Antibody recognition of the transcriptional regulator CysL

A site built from small and nonpolar side chains, exposed backbone and few charges poses a chemical problem: a binder must cover the greasy surface while replacing the hydrogen bonds that polar groups lose when water leaves. Here such a site lay on CysL, an HTH-type transcriptional regulator from Burkholderiaceae, whose sequence may represent only one domain. The binder was an antibody Fv, with heavy (HC) and light (LC) chains each numbered sequentially. All structures were computed, and every verdict on binding came from a prediction about the interface, never from measurement.

Target sequence: MMTPLNWDLCRTFLAVLTEGSLSGAARALGITQPTVGRHIASLEAVLGQTLFTRSQTGLLPTDAAASLRVVTRV

Starting antibody: VH: QVQLQQSGPELVRPGVSVKISCKGSGYTIKYWGMHWVKQSHAESLEWIGVINASLDWTNYNQKFKDKATMTVDISSSTAYLELARLTSEDSAIYYCARVDAPSRSFLYWGQGTLVTVSS VL: DIVMTQTPKFLLVSAGDKVTITCKASQSVSNLLTWYQQKPGQSPKLLIYYASNRHTGVPDRFTGSGYGTDFTFTISTVQAEDLAVYFCQQRSSSPLTFGGGTKVEIK

Co-folded model of the target and the binder:
């Protein structure tokens, strides 16, 4: 399978942005938290950019995530 | 196997533009970000930016936003870097690079394209 | 931008010596730090990712450690073929930034 980037990865990304956590995105999408994690990792790999970092208050989106949101949101 | 093959050296006059290419093989170029890196001398590497053709998405280092334009021709599996209004400070080796998924790091590099801006 | 301060800039060593190179980030990059080797006339080569993981085929004399802002790269017993410039790179935030490089020469 040579399709690392697909619609599911972008949908998961947007859900993590909206929910602010991997677990919140998992609940919203009806998939497992490990699957959410794999989708984000796959997207980060194909872009070569980190999309989320951890902080004491949870996940924070990076500047790359902000720019990606603009092109994936419609 | 993933390979990145770049266009040959460029000798150019100040003030003109140059467009260098990076042909990707062994993978589907539109799904993966193509990164560009400038090496001004042996100990100076600078990230220019990344382009993902499937997403129509670019992310430029702000230092290069008015200098560099990245494009991809999906049909030829070729990424391009255009450098505008060249000066002697633009003389460098330019690399294309792609991330390896497990490492999230640049495993795949083109061989580099030397750009020389004559004084 | 995250500034990566890499020291030293130059090392002249004998074969068999231990080489230690450090990178300090101006703010935390967690473990998102990569080490590359660039031999003369070649493109950079991936050695260490996520601060401490050797890429496949990299000899075990190359090690990396650190987290946050302070990172160390070590060649335990340097060999003649290790003559190169070594770079750290942070991948935590855009723009991706490299250290200034460490040139290692063998007597």
């Amino acid at each position: 399978m040579m399709t690392p980037l697909n619609w599911d990865l972008c949908r998961t990304f947007l859900a993590v942005l909206t929910e602010g956590s991997l677990s919140g995105a998992a609940r919203a999408l009806g998939i497992t938290q490990p699957t959410v994690g794999r989708h984000i990792a796959s997207l980060e790999a194909v872009l070569g950019q980190t999309l989320f970092t951890r902080s004491q208050t949870g996940l924070l989106p990076t500047d790359a995530a902000a720019s990606l949101r603009v092109v994936t949101r419609v | 196997q993933v390979q990145l093959q770049q266009s040959g050296p460029e000798l150019v006059r100040p003030g003109v533009s140059v467009k260098i290419s990076c042909k990707g093989s062994g993978y589907t170029i539109k799904y993966w970000g193509m990164h560009w890196v400038k090496q001004s001398h042996a100990e100076s590497l600078e990230w220019i930016g990344v382009i993902n053709a499937s997403l129509d998405w670019t992310n430029y280092n702000q230092k290069f936003k008015d200098k560099a334009t990245m494009t991809v021709d999906i049909s030829s599996s070729t990424a391009y870097l255009e450098l505008a209004r060249l000066t002697s400070e633009d003389s460098a080796i330019y690399y294309c690079a792609r991330v390896d998924a497990p490492s999230r790091s640049f495993l795949y590099w083109g061989q580099g394209t030397l750009v020389t801006v004559s004084s | 931008d995250i500034v990566m301060t890499q020291t030293p800039k130059f090392l002249l060593v004998s074969a068999g010596d231990k080489v230690t190179i450090t990178c300090k980030a101006s703010q935390s990059v967690s473990n998102l730090l990569t080490w590359y080797q660039q031999k003369p006339g070649q493109s950079p080569k991936l050695l260490i990712y996520y601060a401490s993981n050797r890429h496949t085929g990299v000899p075990d004399r190359f090690t990396g450690s650190g987290y946050g802002t302070d990172f160390t790269f070590t060649i335990s017993t340097v060999q003649a073929e290790d003559l190169a410039v070594y770079f750290c790179q942070q991948r935590s935030s855009s723009p991706l930034t490299f250290g200034g490089g460490t040139k290692v020469e063998i007597k």

Below, antibody residues carry HC or LC, and unprefixed residues belong to CysL. In the starting model, the HC covered a helix end and loop from Ala41 to Gln49, while HC Trp57 reached a second helix at Ser67, Leu68 and Val71. Each trial was made on, and compared with, the best design so far.

1. With serine in place of HC Ala101 and lysine in place of HC Arg104, the modelled interface deteriorated. In the third HC loop, the alanine had grazed Ala45, and the arginine had lain against Ala41, Glu44 and Ala45, forming a salt bridge with Glu44. Lysine preserved the charge, but the variant had no reliable pose, and neither swap could be blamed individually. Both were dropped.

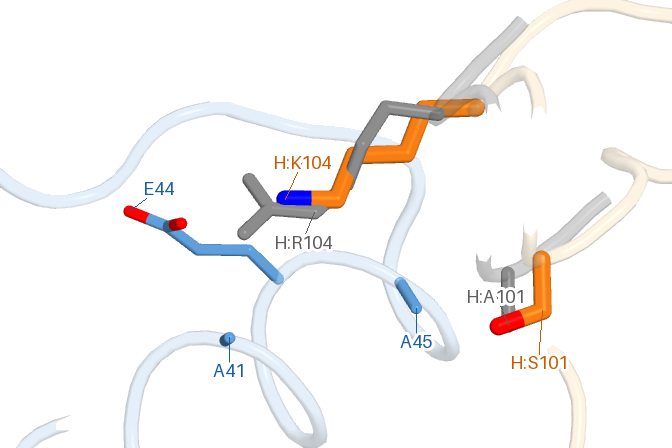
HC Ala101 to serine and HC Arg104 to lysine beside Ala41, Glu44 and Ala45, with old side chains gray, new ones orange and target residues blue. Here and below, any dashes link polar atoms that lie close in one sampled model; only those that persist from model to model count as bonds in the text.

2. Tyrosine in place of HC Leu55, lysine in place of LC Arg91 and proline in place of LC Ser94 were together predicted to be strongly deleterious. The leucine had touched Leu5, the arginine had hydrogen-bonded to Gly48 and Thr50, and the serine had skimmed Gln49 and Asp63. No trustworthy complex emerged to show which change mattered, and none was kept.

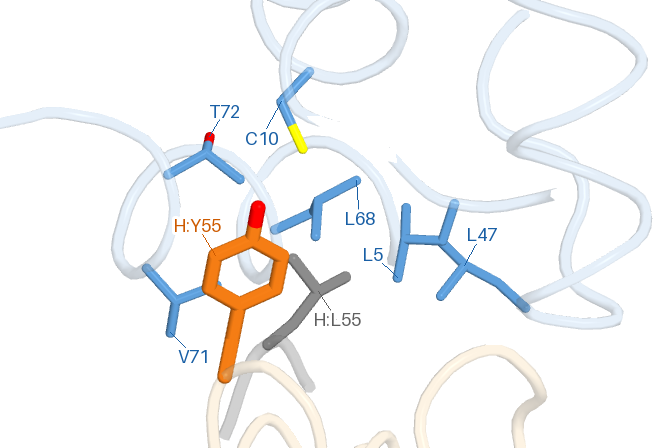
HC Leu55 to tyrosine, laid onto the earlier design's pose, near Leu5, Cys10 and Leu47.

3. Leucine went in place of HC Tyr31, threonine in place of HC Val50 and proline in place of LC Leu32, and the modelled interface deteriorated sharply. The original residues had met Pro4, Gln49 and, faintly, Thr50, respectively. Proline may have distorted the first LC loop, but the pose was too uncertain to tell. The set was discarded.

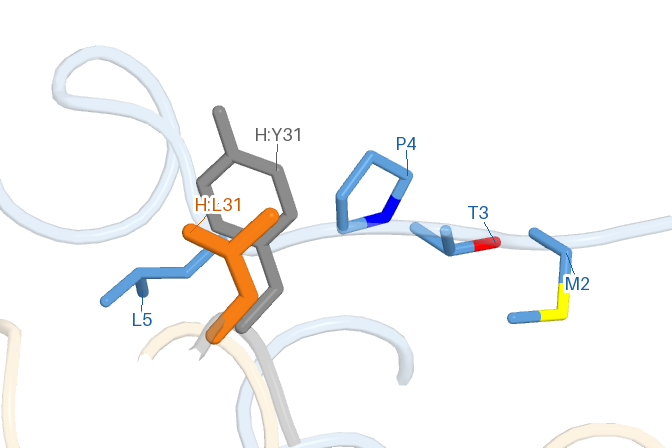
HC Tyr31 to leucine near Met2, Thr3, Pro4 and Leu5.

4. Proline in place of HC Tyr31, with aspartate in place of LC Ser92, was predicted to be highly deleterious. The tyrosine ring had rested on Pro4, and the serine had lain at the fringe of Thr50, Thr53 and Thr62. A constrained loop or a poorly solvated charge could have been responsible, though no dependable pose was available to check. Neither swap survived.

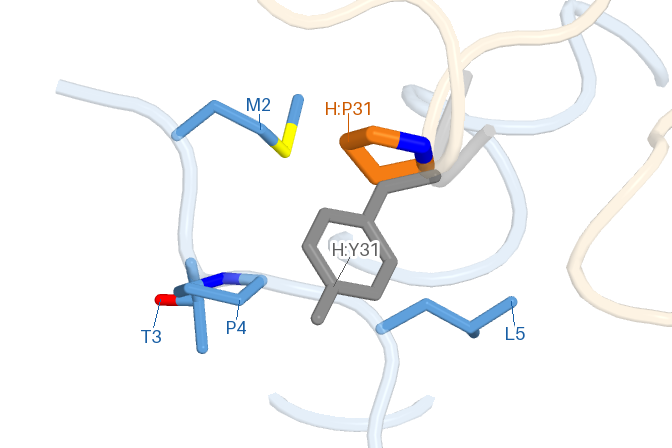
HC Tyr31 to proline near Thr3, Pro4 and Leu5.

5. Valine in place of LC Arg91, alone, made the modelled interface deteriorate severely. From the third LC loop, the arginine had hydrogen-bonded to the Gly48 backbone and, through its own backbone, to Thr50. The variant could not be placed with confidence. Valine's short side chain has no hydrogen-bond donor, which suggested that this target loop needed a long, polar partner. Arginine stayed.

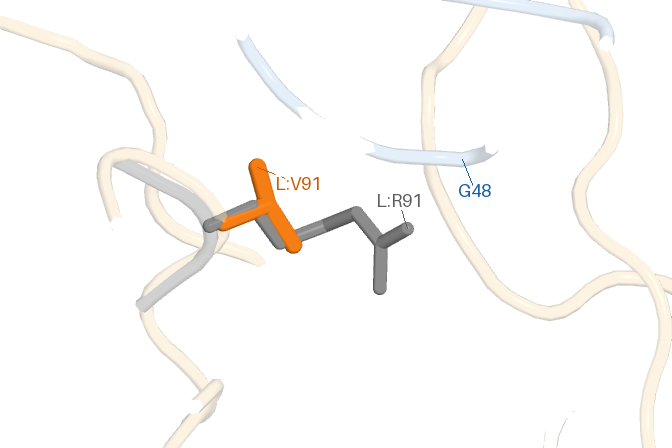
LC Arg91 to valine, laid onto the earlier design's pose, beside Gly48.

6. Serine in place of HC Val99 and methionine in place of HC Ala101 were jointly predicted to be neutral. The serine exchanged nonpolar contact with Ala45 and Gly48 for a hydrogen bond to the Ala45 backbone, and the methionine reached Ser42 and Ala45. Elsewhere, HC Ser54 and HC Leu55 engaged Asn6, but the leucine left Leu5. Gains and losses apparently balanced, and the pair was not adopted.

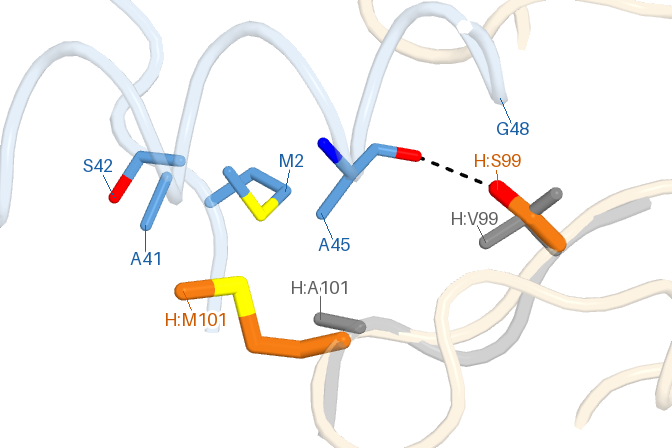
HC Val99 to serine and HC Ala101 to methionine near Ser42, Ala45 and Gly48.

7. The swap to leucine in place of HC Tyr27 was predicted to be deleterious. Neither residue touched the target steadily, and HC Leu55 and HC Trp57 even gained contact with Leu47 and Ala64, respectively. The contacts did not explain the result; perhaps the ring supported the first HC loop. Tyrosine was retained.

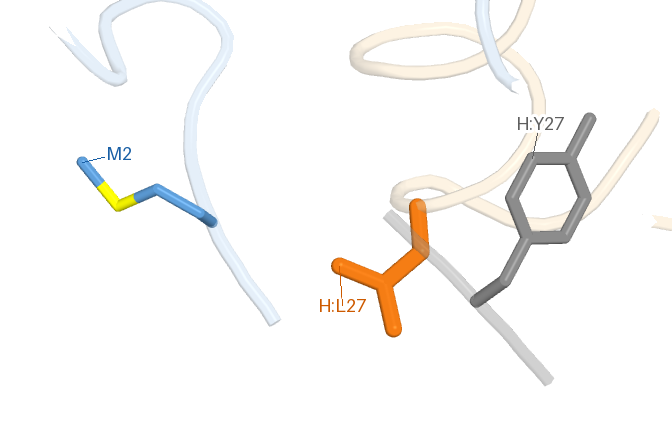
HC Tyr27 to leucine, with Met2 drawn.

8. When valine stood in place of HC Leu55, the modelled interface deteriorated greatly. The leucine, in the second HC loop, had leaned on Leu5; the variant found no credible pose. Since both side chains are nonpolar, the shorter reach or different branching of valine was the likely cause, and leucine remained.

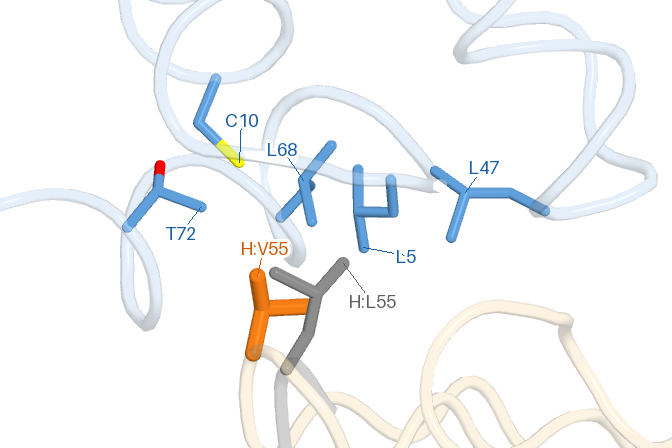
HC Leu55 to valine among Leu5, Cys10, Leu47 and Leu68.

9. Histidine in place of HC Tyr27, lysine in place of HC Arg104 and arginine in place of LC Ser94 were predicted to be strongly deleterious as a group. The swaps disturbed a noncontacting ring, the partner of Glu44 and a small residue bordering Gln49 and Asp63. Without a reliable pose their effects could not be separated, and all were abandoned.

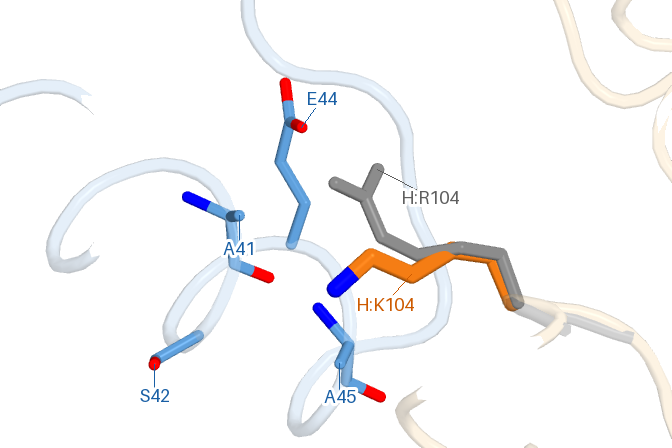
HC Arg104 to lysine, laid onto the earlier design's pose, near Ala41, Glu44 and Ala45.

10. Threonine in place of HC Tyr27 and isoleucine in place of HC Leu55 caused the modelled interface to deteriorate. Isoleucine still touched Leu5, and threonine, like tyrosine, made no lasting contact, so the contacts offered no explanation. Loss of the ring or branching close to the backbone may have mattered, as in trials 7 and 8. Both were rejected.

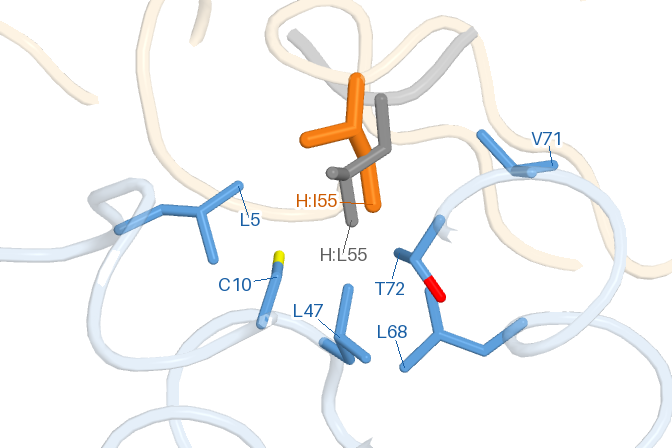
HC Leu55 to isoleucine among Leu5, Cys10, Leu47 and Val71.

11. Leucine in place of HC Trp47, combined with tyrosine in place of HC Arg104, was predicted to be deleterious. The framework tryptophan had supported Gln49, which leucine scarcely reached, and HC Asn59 lost its hydrogen bond to that glutamine. HC His35 switched its backbone partner from Leu47 to Gly48. Tyrosine made hydrogen bonds to Gln49 and Thr50 but gave up the Glu44 salt bridge. The new bonds apparently failed to compensate, and the pair was dropped.

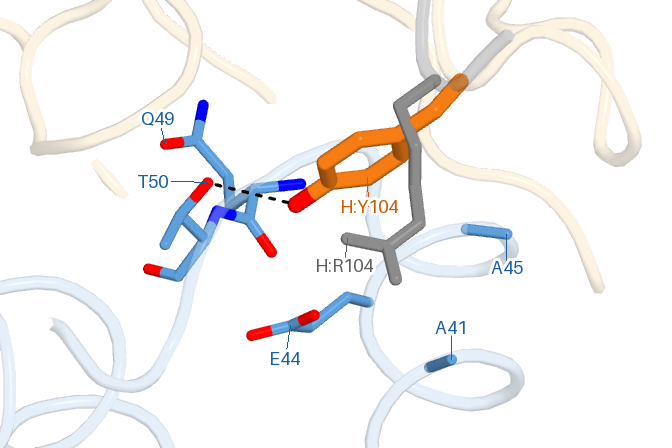
HC Arg104 to tyrosine near Glu44, Ala45, Gln49 and Thr50.

12. With phenylalanine in place of HC Tyr31 and serine in place of HC Val50, the modelled interface deteriorated. The ring left Pro4 and only brushed Leu5 and Val46. Serine hydrogen-bonded to Gln49 where valine had lain against it, and HC Trp57 gained Ala64. Lost nonpolar contact may have outweighed these additions. Neither swap was kept.

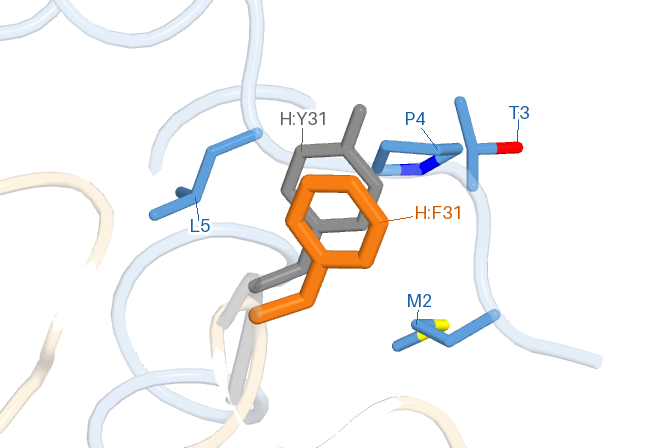
HC Tyr31 to phenylalanine near Thr3, Pro4 and Leu5.

13. Leucine in place of HC Asn52, phenylalanine in place of HC Ser54 and methionine in place of HC Ala101 were together predicted to be beneficial. The leucine kept Leu47 and added Leu5, the phenylalanine covered Leu5 and Trp7 where serine had hardly reached, and the methionine met Pro4 and Ala45. HC Leu55 also gained Trp7, Cys10 and Thr72. A broader hydrophobic patch plausibly explained the gain, although no swap was isolated. This became the best design so far.

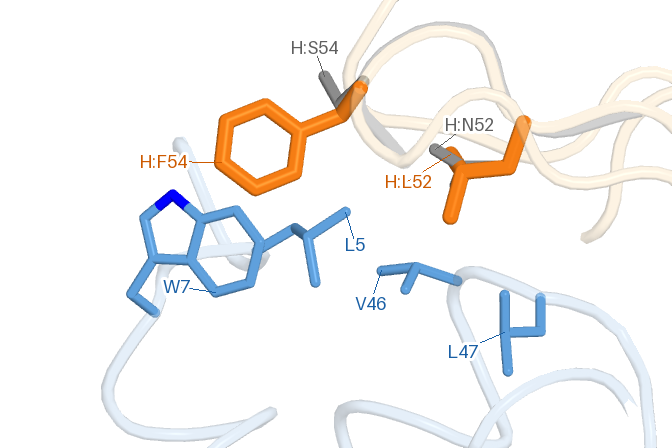
HC Asn52 to leucine and HC Ser54 to phenylalanine near Leu5, Trp7, Val46 and Leu47.

14. Threonine in place of LC Ser94 was predicted to be deleterious. Serine had grazed Gln49, and threonine grazed both Gln49 and Asp63. Such faint contacts did not account for the outcome, though the added methyl group may have fitted the loop poorly. Serine stayed.

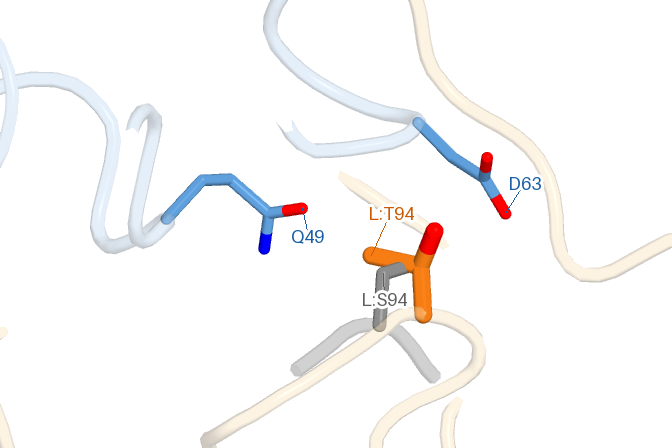
LC Ser94 to threonine beside Gln49 and Asp63.

15. Serine was put in place of HC Tyr31 and aspartate in place of HC Met101, and the modelled interface improved. The tyrosine, by then resting on Thr3 and Leu5, gave way to a residue that only skimmed Leu5 and Val46. Aspartate kept Ala45 and touched Met2 instead of Pro4. The contacts gave no clear reason, although smaller side chains may have left the target's N-terminus room to settle. Both swaps were carried forward.

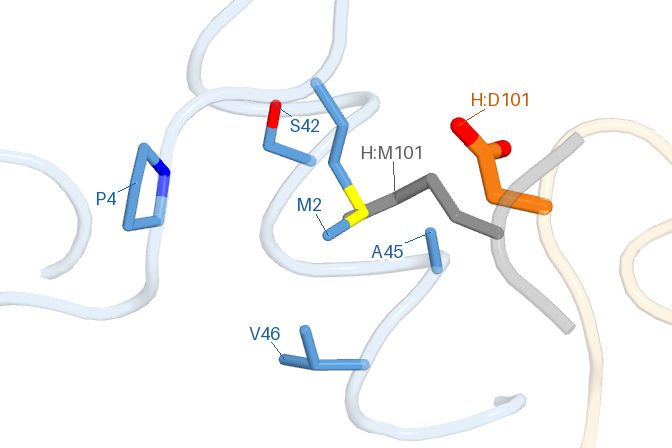
HC Met101 to aspartate near Met2, Pro4 and Ala45.

16. Tyrosine in place of HC Ser31, glutamine in place of HC Arg104 and asparagine in place of LC His55 made the modelled interface deteriorate. Tyrosine regained Leu5, and LC position 55 had no steady target contact either way. Glutamine kept only Ala45, losing the Glu44 salt bridge and a hydrogen bond to the Ala41 backbone. The missing charge was a plausible cause, but so was the restored ring. All were discarded.

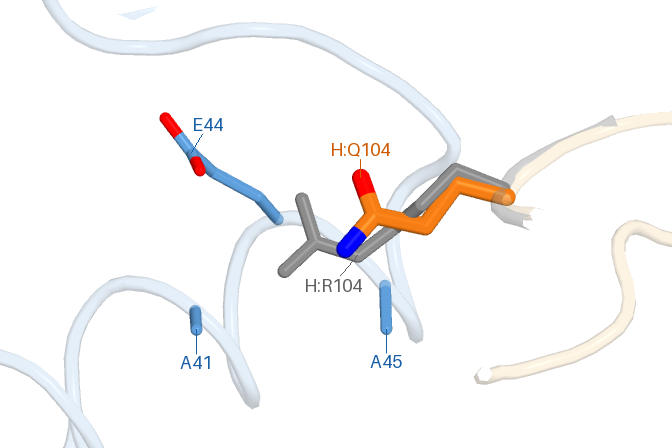
HC Arg104 to glutamine beside Ala41, Glu44 and Ala45.

17. Serine in place of HC Val99, this time alone, was predicted to be beneficial. Valine had rested on Gly48, whereas serine hydrogen-bonded to the Ala45 backbone. HC Trp32 also gained Ala45, and LC Arg91 recovered its bond to Gly48. Carbonyls at a helix end often lack partners, so a small hydroxyl probably suited this spot. The swap was kept; its neutral showing in trial 6 had come with a partner swap and different surroundings.

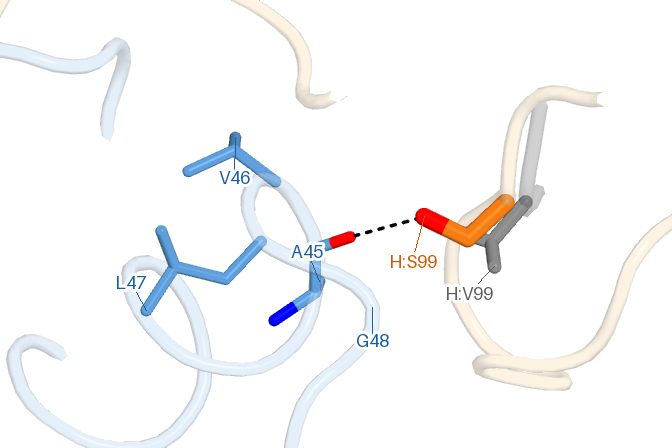
HC Val99 to serine near Ala45, Val46, Leu47 and Gly48.

18. With methionine in place of HC Asp101 and lysine in place of HC Arg104, the modelled interface improved. Methionine added Ala41 to the contacts with Met2 and Ala45. Lysine lost the hydrogen bond to the Ala41 backbone but still lay along the helix and paired with Glu44. Added nonpolar cover with the charge preserved may explain the gain, which belonged to the pair. Both were kept, so the setbacks in trials 1 and 9 had not ruled out lysine.

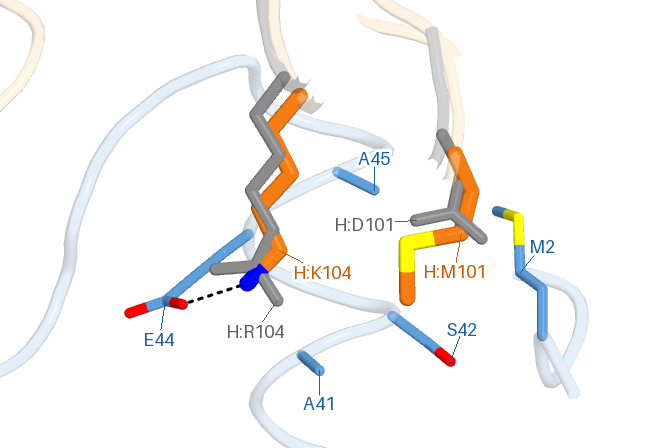
HC Asp101 to methionine and HC Arg104 to lysine near Met2, Ala41, Glu44 and Ala45.

The design from trial 18 was the best overall, with a confidently modelled interface predicted to be far better than the starting one. It differed from the start by HC Ser31, Leu52, Phe54, Ser99, Met101 and Lys104.

Final antibody: VH: QVQLQQSGPELVRPGVSVKISCKGSGYTIKSWGMHWVKQSHAESLEWIGVILAFLDWTNYNQKFKDKATMTVDISSSTAYLELARLTSEDSAIYYCARSDMPSKSFLYWGQGTLVTVSS VL: DIVMTQTPKFLLVSAGDKVTITCKASQSVSNLLTWYQQKPGQSPKLLIYYASNRHTGVPDRFTGSGYGTDFTFTISTVQAEDLAVYFCQQRSSSPLTFGGGTKVEIK

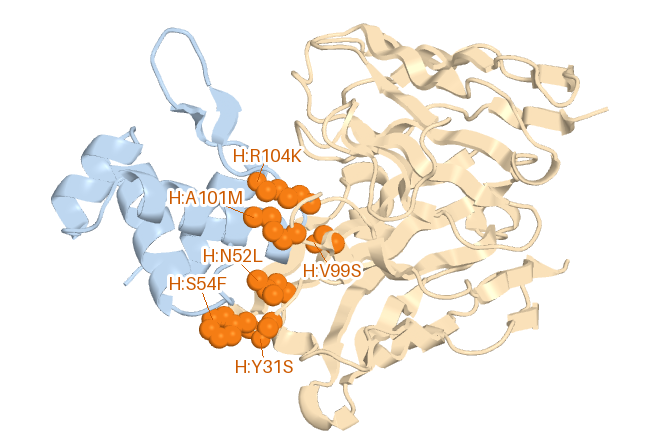
The final complex, with the target pale blue, the antibody pale orange and side chains that differ from the start as orange spheres.

The predictions favored a binder that matched each part of the site chemically. The hydrophobic surface of Leu5, Trp7, Cys10, Leu47, Leu68 and Val71 took large nonpolar side chains: HC Leu52, Phe54, Leu55 and Trp57. The exposed backbone from Ala45 to Leu47 took hydrogen bonds from HC Ser99, HC His35 and the backbone of HC Gly33, while LC Arg91 held Thr50. Gln49 sat against HC Trp47 and Val50 and bonded to HC Asn59. HC Trp32 and Met101 covered Met2 and Ala45, and Glu44 was best met by a long, positive side chain at HC position 104.

The predictions argued against valine at HC position 55 or LC position 91, threonine at LC position 94, and replacing HC Tyr27 despite its lack of target contact. Less directly, because other swaps came with them, they disfavored new loop prolines and an uncharged HC position 104. Extra hydrogen bonds did not by themselves improve the predicted interface when packing or charge pairing was given up alongside them.